Client: The target is a DUF2605 domain-containing protein from Cyanophyceae.

Target sequence: MNMPHSSYSPIVKSLLEPLLEDFMYWFSQARQMLNGDTLPFLEPSQRQTLLAQITQAQGEVQATHALLASTGVGVDTSVLMGWHRLVLECWHLRLQTRTHP

Starting minibinder: SEEERERIKEKLLATLNKAIKALEDIFDEVEDKPVKEEQVNDAITIMVVAEFALMRLKFVASPEEYEEAKKKAKEMRKRLKEVQKKYEKQLQ

Computed backbone of the complex, before any changes:
Amino acid sequence: MNMPHSSYSPIVKSLLEPLLEDFMYWFSQARQMLNGDTLPFLEPSQRQTLLAQITQAQGEVQATHALLASTGVGVDTSVLMGWHRLVLECWHLRLQTRTHP
Amino acid sequence: SEEERERIKEKLLATLNKAIKALEDIFDEVEDKPVKEEQVNDAITIMVVAEFALMRLKFVASPEEYEEAKKKAKEMRKRLKEVQKKYEKQLQ
Repeated sequence: MNMPHSSYSPIVKSLLEPLLEDFMYWFSQARQMLNGDTLPFLEPSQRQTLLAQITQAQGEVQATHALLASTGVGVDTSVLMGWHRLVLECWHLRLQTRTHP
Repeated sequence: SEEERERIKEKLLATLNKAIKALEDIFDEVEDKPVKEEQVNDAITIMVVAEFALMRLKFVASPEEYEEAKKKAKEMRKRLKEVQKKYEKQLQ
């Protein structure tokens, strides 16, 4: 259950808005990487699964960011954690491309 | 680039420190007062933000910087649990 009826305090909103923008940035970076050929070590099915997950998450973050900005409506921390786990997976993939000749 | 890594690190440290300061303010407010539900919910959310920053710092900070940040986050996590227990006790 998210907590949409409680307006966030100003300090919480000031931390969440940049976090949502950051999720959008890294998901965009990950989609570019997955749509290119910089990850030849990924199986095609793994690539498609991850791409689908990131695309879905990107849409969810965009909608949440708009709601937070316009209404102050919050988001369940379990949802935030899911997005964060996905960003870390993107960072791991990015590091693998840097260590790969 | 090293400049990009440093910029990312500085932003993450700023986020972590802002989250820690916000947690400390809540913890100070409830030290001698009943805990409100919104204070618990705010603190939980702020702690999640701090945890996200810490996890990313592992990739961009020196081992020494990361261990310092980890200690700070661990202390905040401990204090949050104490506040949550105080709130739960108030409900009985």

Consultant: All structures and binding outcomes here are computational predictions, and none has been measured.

Client: Would Asp42Arg, in the binder's second helix, strengthen its grip?

Consultant: No, the predicted grip is far weaker. Arginine still touches target Val12 but loses aspartate's hydrogen bond to Ser9. The binder shifts, breaking its Glu4 salt bridge to target Arg94, perhaps because the long, positive side chain fits poorly.

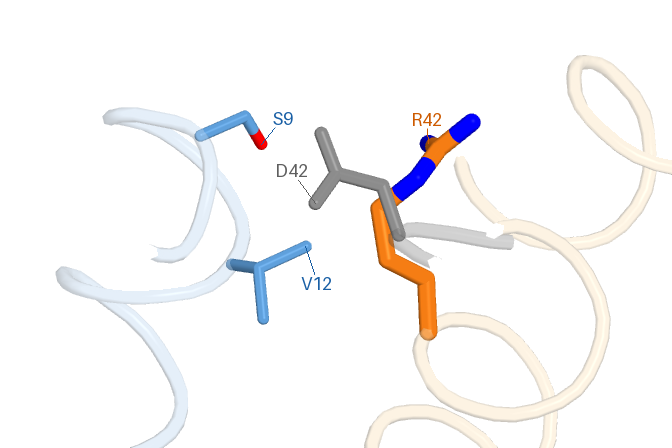
Asp42Arg beside target Ser9 and Val12, with the old side chain gray, the new one orange and target residues blue. In every panel, a dashed line is a polar contact in that particular model; only those that persist from model to model count as bonds in the text.

Client: Does a design with Lys21Glu, Phe52Leu and Phe59Met bind more tightly?

Consultant: No, much less tightly in the prediction. Leu52 loses target Phe23, loop residue 59 trades target Leu95 for Trp26 and Val87, and the pose moves. Position 21 makes no stable contact either way. Losing aromatic packing may matter, but the mutations' effects cannot be separated.

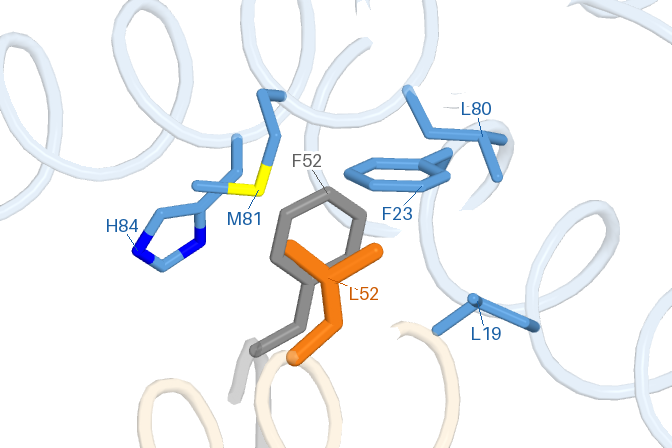
Phe52Leu with target Leu19, Phe23, Leu80, Met81 and His84.

Client: Are Ala22Gln, Val49Leu and Phe52Pro together harmful or helpful?

Consultant: Very harmful, as modelled; no reliable bound arrangement emerges. Originally, binder Ala22 grazes target Ile11, Val49 meets Leu15, and Phe52 lies among hydrophobic side chains. Proline could disrupt the second helix, though it is not tested alone.

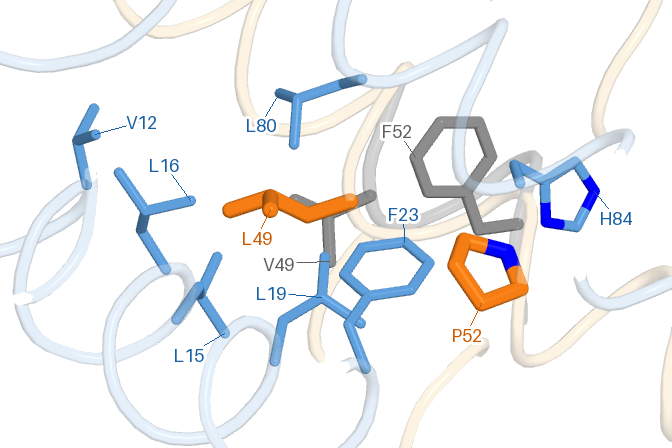
Phe52Pro and Val49Leu with target residues including Leu15, Leu19, Phe23 and His84.

Client: Which way does Ala19Trp, in the first helix, shift affinity?

Consultant: Predicted affinity drops sharply. Tryptophan presses against target Leu15, which alanine only brushes, but neighbouring binder Lys18 loses its hydrogen bond to target Ser14. The ring may be too bulky here.

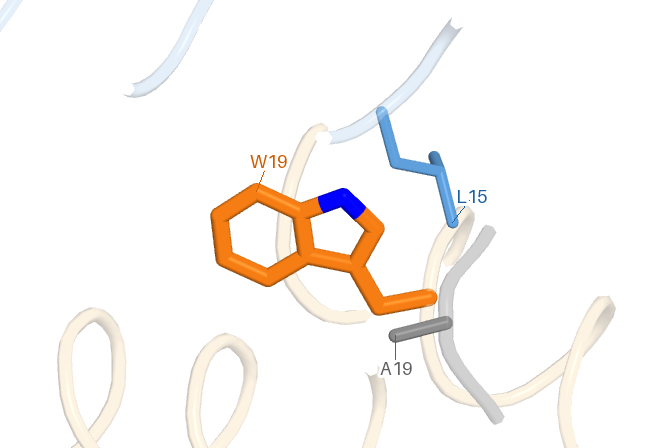
Ala19Trp beside target Leu15.

Client: Would Asn41Ala strengthen the grip?

Consultant: No, it is expected to weaken it. Neither residue at this second-helix position holds a lasting target contact, so the contacts leave the drop unexplained.

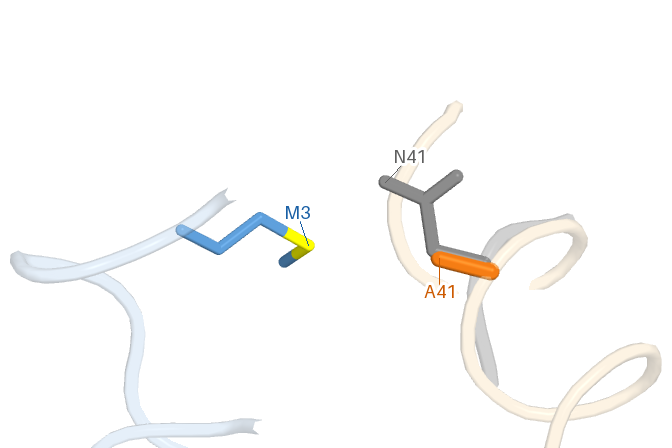
Asn41Ala with target Met3.

Client: Does Leu12His bind more tightly than the working design?

Consultant: No, less tightly, by prediction. This first-helix residue goes from grazing target Trp91 to grazing Asp22, without a hydrogen bond. The binder repositions, and its Phe52 leaves target Leu80. Histidine seems to disturb the fit without adding an anchor.

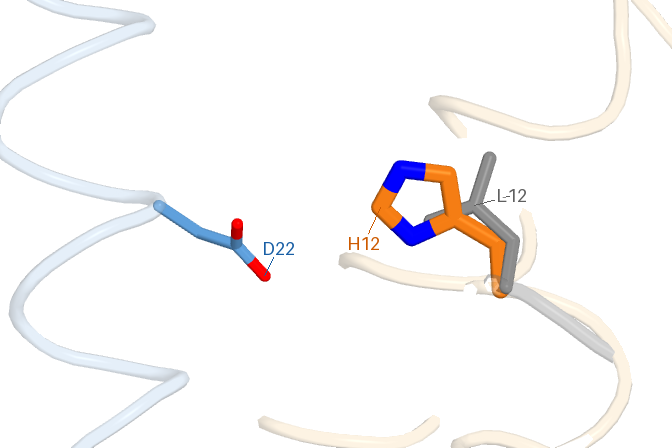
Leu12His near target Asp22, with the old binder overlaid on the new pose.

Client: Do Glu4Met, Met55Gln and Val60Leu harm or help the complex?

Consultant: They do considerable predicted harm. Met4 exchanges the salt bridge with target Arg94 for packing against Tyr25. Polar Gln55 keeps target His84 but loses hydrophobic Leu88, and Leu60 gives up a faint touch on target Trp91. Any of these could contribute.

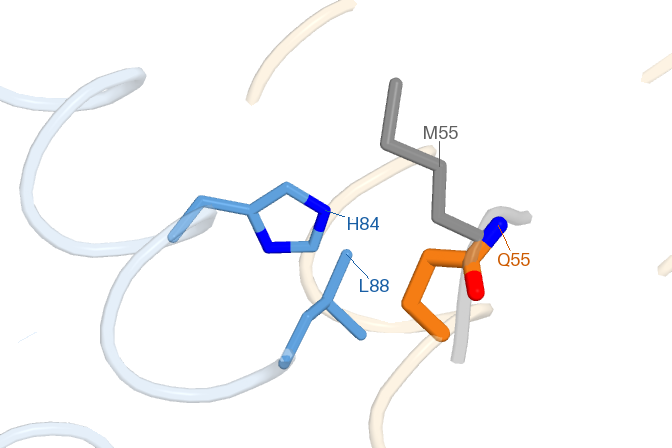
Met55Gln with target His84 and Leu88.

Client: Where does affinity go with Ala19Ser, Phe52Tyr and Arg56Met?

Consultant: Downward, the prediction says. Ser19 skims target Leu15 as alanine does. Tyr52 hydrogen-bonds to target Asp22 but leaves Leu80 and Met81. Met56 rests against target Trp26 and Trp91 but cannot replace arginine's salt bridge to Asp22, a possible cost.

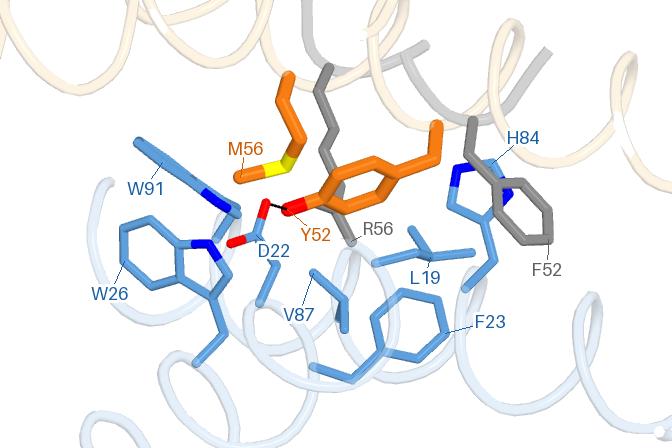
Phe52Tyr and Arg56Met with target residues including Asp22, Trp26, His84 and Trp91.

Client: Would Phe52Tyr and Arg56Met with Lys71Ala strengthen the grip?

Consultant: No, the modelled grip weakens. Tyr52 hydrogen-bonds to target Asp22 and Trp26, while Met56 again forfeits the salt bridge. Position 71, in the third helix, stays off the target. Suspicion falls on the shared pair, without singling out either member.

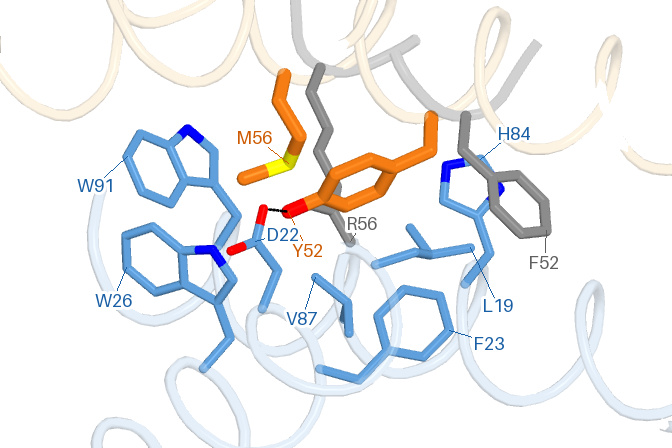
Phe52Tyr and Arg56Met amid target Asp22, Phe23, Trp26, Trp91 and their neighbours.

Client: Does the Glu4Thr design bind more tightly?

Consultant: No, far less tightly, as computed. Short, neutral threonine loses the first helix's salt bridge to target Arg94. The pose changes too, pulling binder Asp42 from target Ser9, so the cost may extend beyond the charge pair.

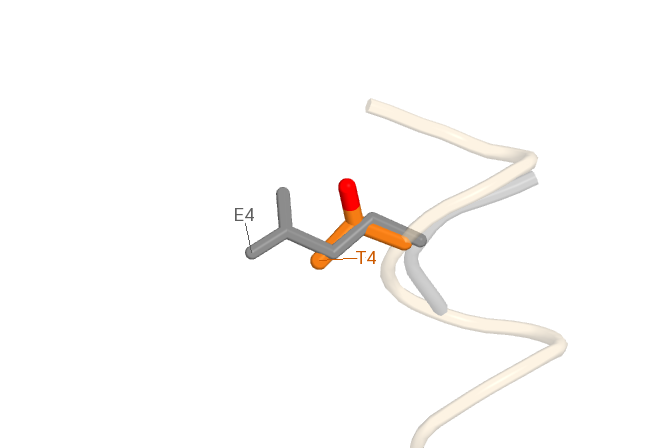
Glu4Thr, with the old binder overlaid on the new pose and no target residue close enough to draw.

Client: Is Phe52Tyr alone harmful or helpful?

Consultant: Helpful, in the prediction, and it becomes the working design. The ring keeps target Leu19, Phe23 and His84 while its hydroxyl hydrogen-bonds to Asp22 and Trp26, which seems to suit this partly polar site. The binder resettles, bringing its Asn41 and Ile44 onto target Thr77. Its Glu4 salt bridge and Asp42 hydrogen bond disappear, so neither looks essential in this pose. In hindsight, Arg56Met probably hurt the earlier tyrosine designs.

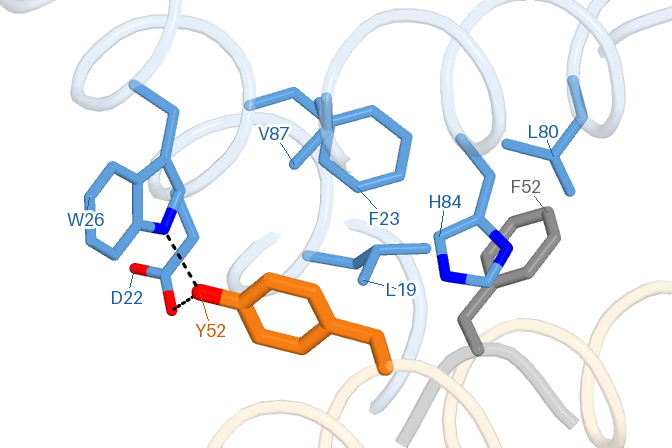
Phe52Tyr with target residues including Leu19, Asp22, Phe23, Trp26 and His84.

Client: In which direction does Met55Asp move affinity?

Consultant: Steeply downward, as predicted. In the working design, this second-helix methionine lies against target Leu88 and Trp91. Aspartate keeps Leu88 and hydrogen-bonds to His84 but loses Trp91. A charge on this hydrophobic patch probably costs more than the bond returns.

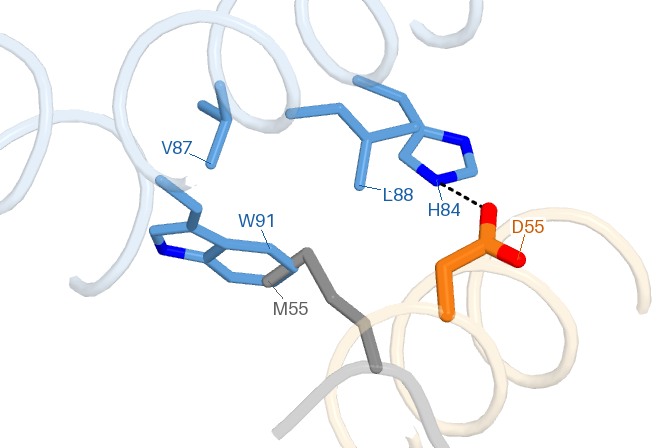
Met55Asp with target His84, Val87, Leu88 and Trp91.

Client: Would Leu12Tyr, Glu38Lys and Lys85Glu strengthen the grip?

Consultant: Yes, predicted binding strengthens, and all three join the working design. None of the old residues holds a steady target contact here. Now Tyr12 hydrogen-bonds to target Asp22, second-helix Lys38 brushes the target loop at Ser6, Ser7 and Ser9, and third-helix Glu85 stays clear. Binder Tyr52 also gains target Val87, and Met55 gains Trp26. The new hydrogen bond is a plausible contributor, but no mutation is isolated.

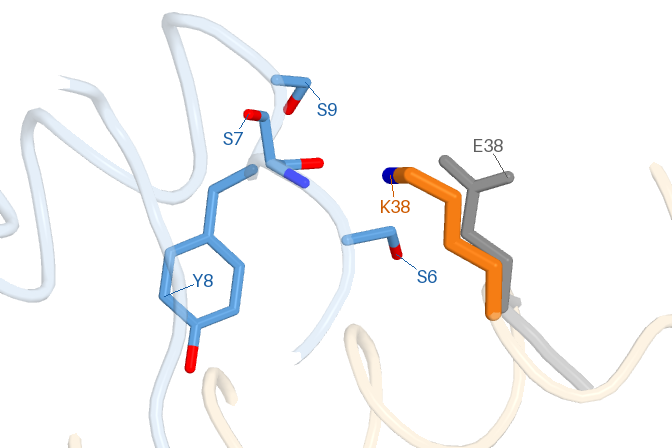
Glu38Lys beside target Ser6, Ser7, Tyr8 and Ser9.

Client: With Ile8Leu, Ala19Ser and Glu68Lys, is binding tighter than in the working design?

Consultant: No, it is predicted to be much looser. Positions 8 and 68 lack stable target contacts before and after, and Ser19 still skims target Leu15. The second helix loses packing against target Thr77, Leu80 and His84, though the cause is unclear.

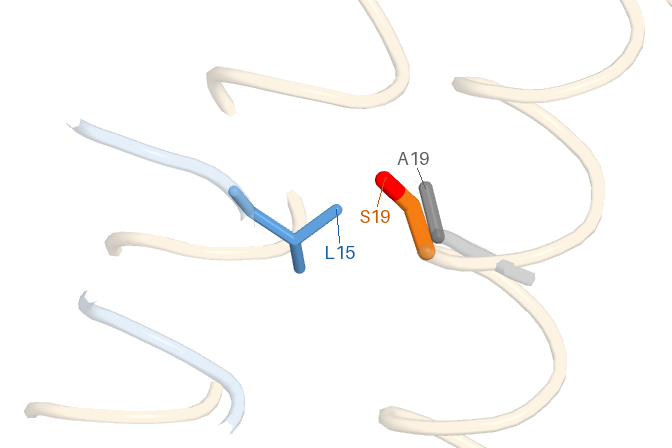
Ala19Ser beside target Leu15.

Client: Is Ala19Ser with Lys33Gly and Lys36Thr harmful or helpful?

Consultant: Neither; the prediction is roughly neutral, so the working design stays. Loop positions 33 and 36 remain off the target, and serine keeps the light touch on target Leu15. It appears tolerable here, casting suspicion on its partners in the previous design.

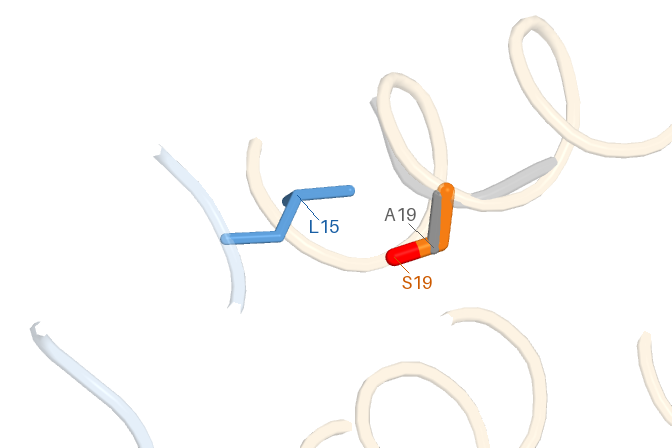
Ala19Ser next to target Leu15.

Client: How does Arg56Asn shift affinity?

Consultant: Expected affinity falls. Shorter, uncharged asparagine loses the second helix's salt bridge to target Asp22 and finds no replacement. Together with the methionine designs, this suggests that a long, positive side chain matters here.

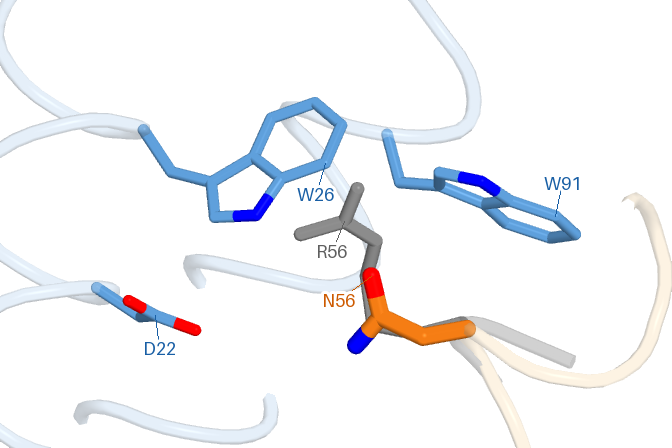
Arg56Asn with target Asp22, Trp26 and Trp91.

Client: Would Lys38Glu, Tyr52Phe and Phe59Leu strengthen the grip?

Consultant: No, the computed grip weakens greatly. Glu38 leaves the target's serine-rich loop, Phe52 keeps its packing but lacks the hydrogen bonds to target Asp22 and Trp26, and Leu59 loses target Leu95. Binder Arg56 also loses its salt bridge. This fits a role for the hydroxyl, though the blame may be shared.

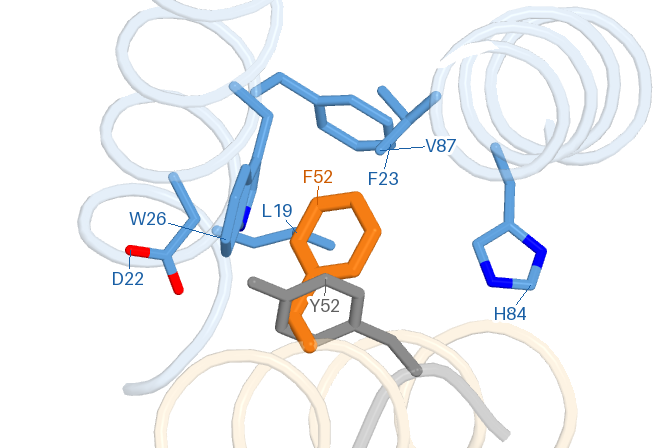
Tyr52Phe with target Leu19, Asp22, Phe23, Trp26, His84 and Val87.

Client: Does a design with Ile46Leu, Val48Ala and Tyr52His bind more tightly?

Consultant: No, far less tightly in the model. Leu46 loses target Leu15, and Ala48 only skims Leu80 and Met81, where valine rests on Leu80 and His84. His52 keeps just target Leu19 and His84, without tyrosine's hydrogen bonds, and the Arg56 salt bridge goes. Together they probably leave the second helix poorly packed.

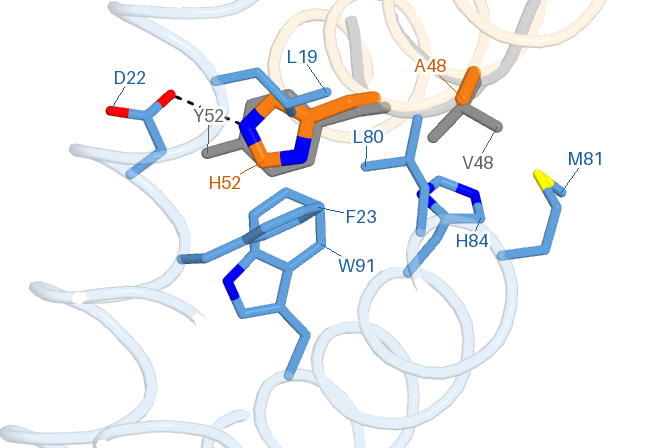
Tyr52His and Val48Ala with target residues including Leu19, Asp22, Leu80 and His84.

Client: Which design is best overall?

Consultant: The one carrying Leu12Tyr, Glu38Lys, Phe52Tyr and Lys85Glu. It is predicted to bind better than the start, with a confidently modelled interface.

Final sequence: SEEERERIKEKYLATLNKAIKALEDIFDEVEDKPVKEKQVNDAITIMVVAEYALMRLKFVASPEEYEEAKKKAKEMRKRLKEVQEKYEKQLQ

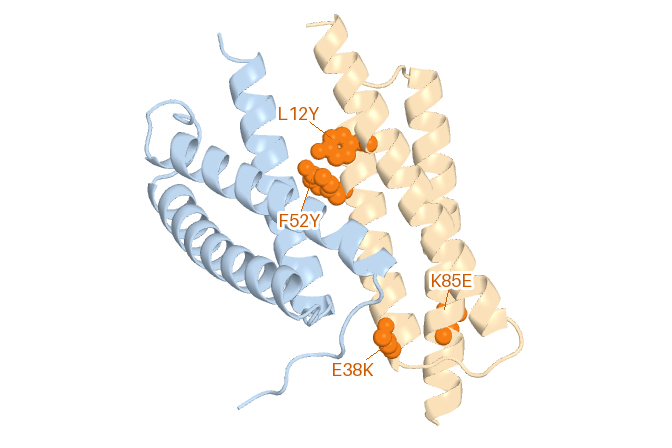
The final complex, with the target pale blue, the binder pale orange and side chains that differ from the start as orange spheres.

Client: What does this target want from a binder?

Consultant: The predictions favor a largely hydrophobic helix face with polar partners for target Asp22. The best-supported choice is binder Tyr52, whose ring packs among target Leu19, Phe23 and His84 while its hydroxyl bonds to Asp22 and Trp26. Binder Arg56 supplies a salt bridge to that same aspartate, and Tyr12 adds a hydrogen bond, though its individual benefit is uncertain.

Binder Ile44, Thr45, Ile46, Val48 and Val49 cover the target surface running from Val12, Leu15 and Leu16 to Thr77, Leu80 and Met81. Hydrophobic Met55 and aromatic Phe59 cover target Leu88, Trp91 and Leu95, while binder Lys18 hydrogen-bonds to target Ser14.

The predictions favor keeping binder position 19 small and retaining Asn41. They argue against histidine at 12, arginine at 42, aspartate at 55 and neutral replacements at 56, and, in the starting pose, against replacing Glu4. Smaller residues or proline at 52 also fare badly, although only ever alongside other mutations.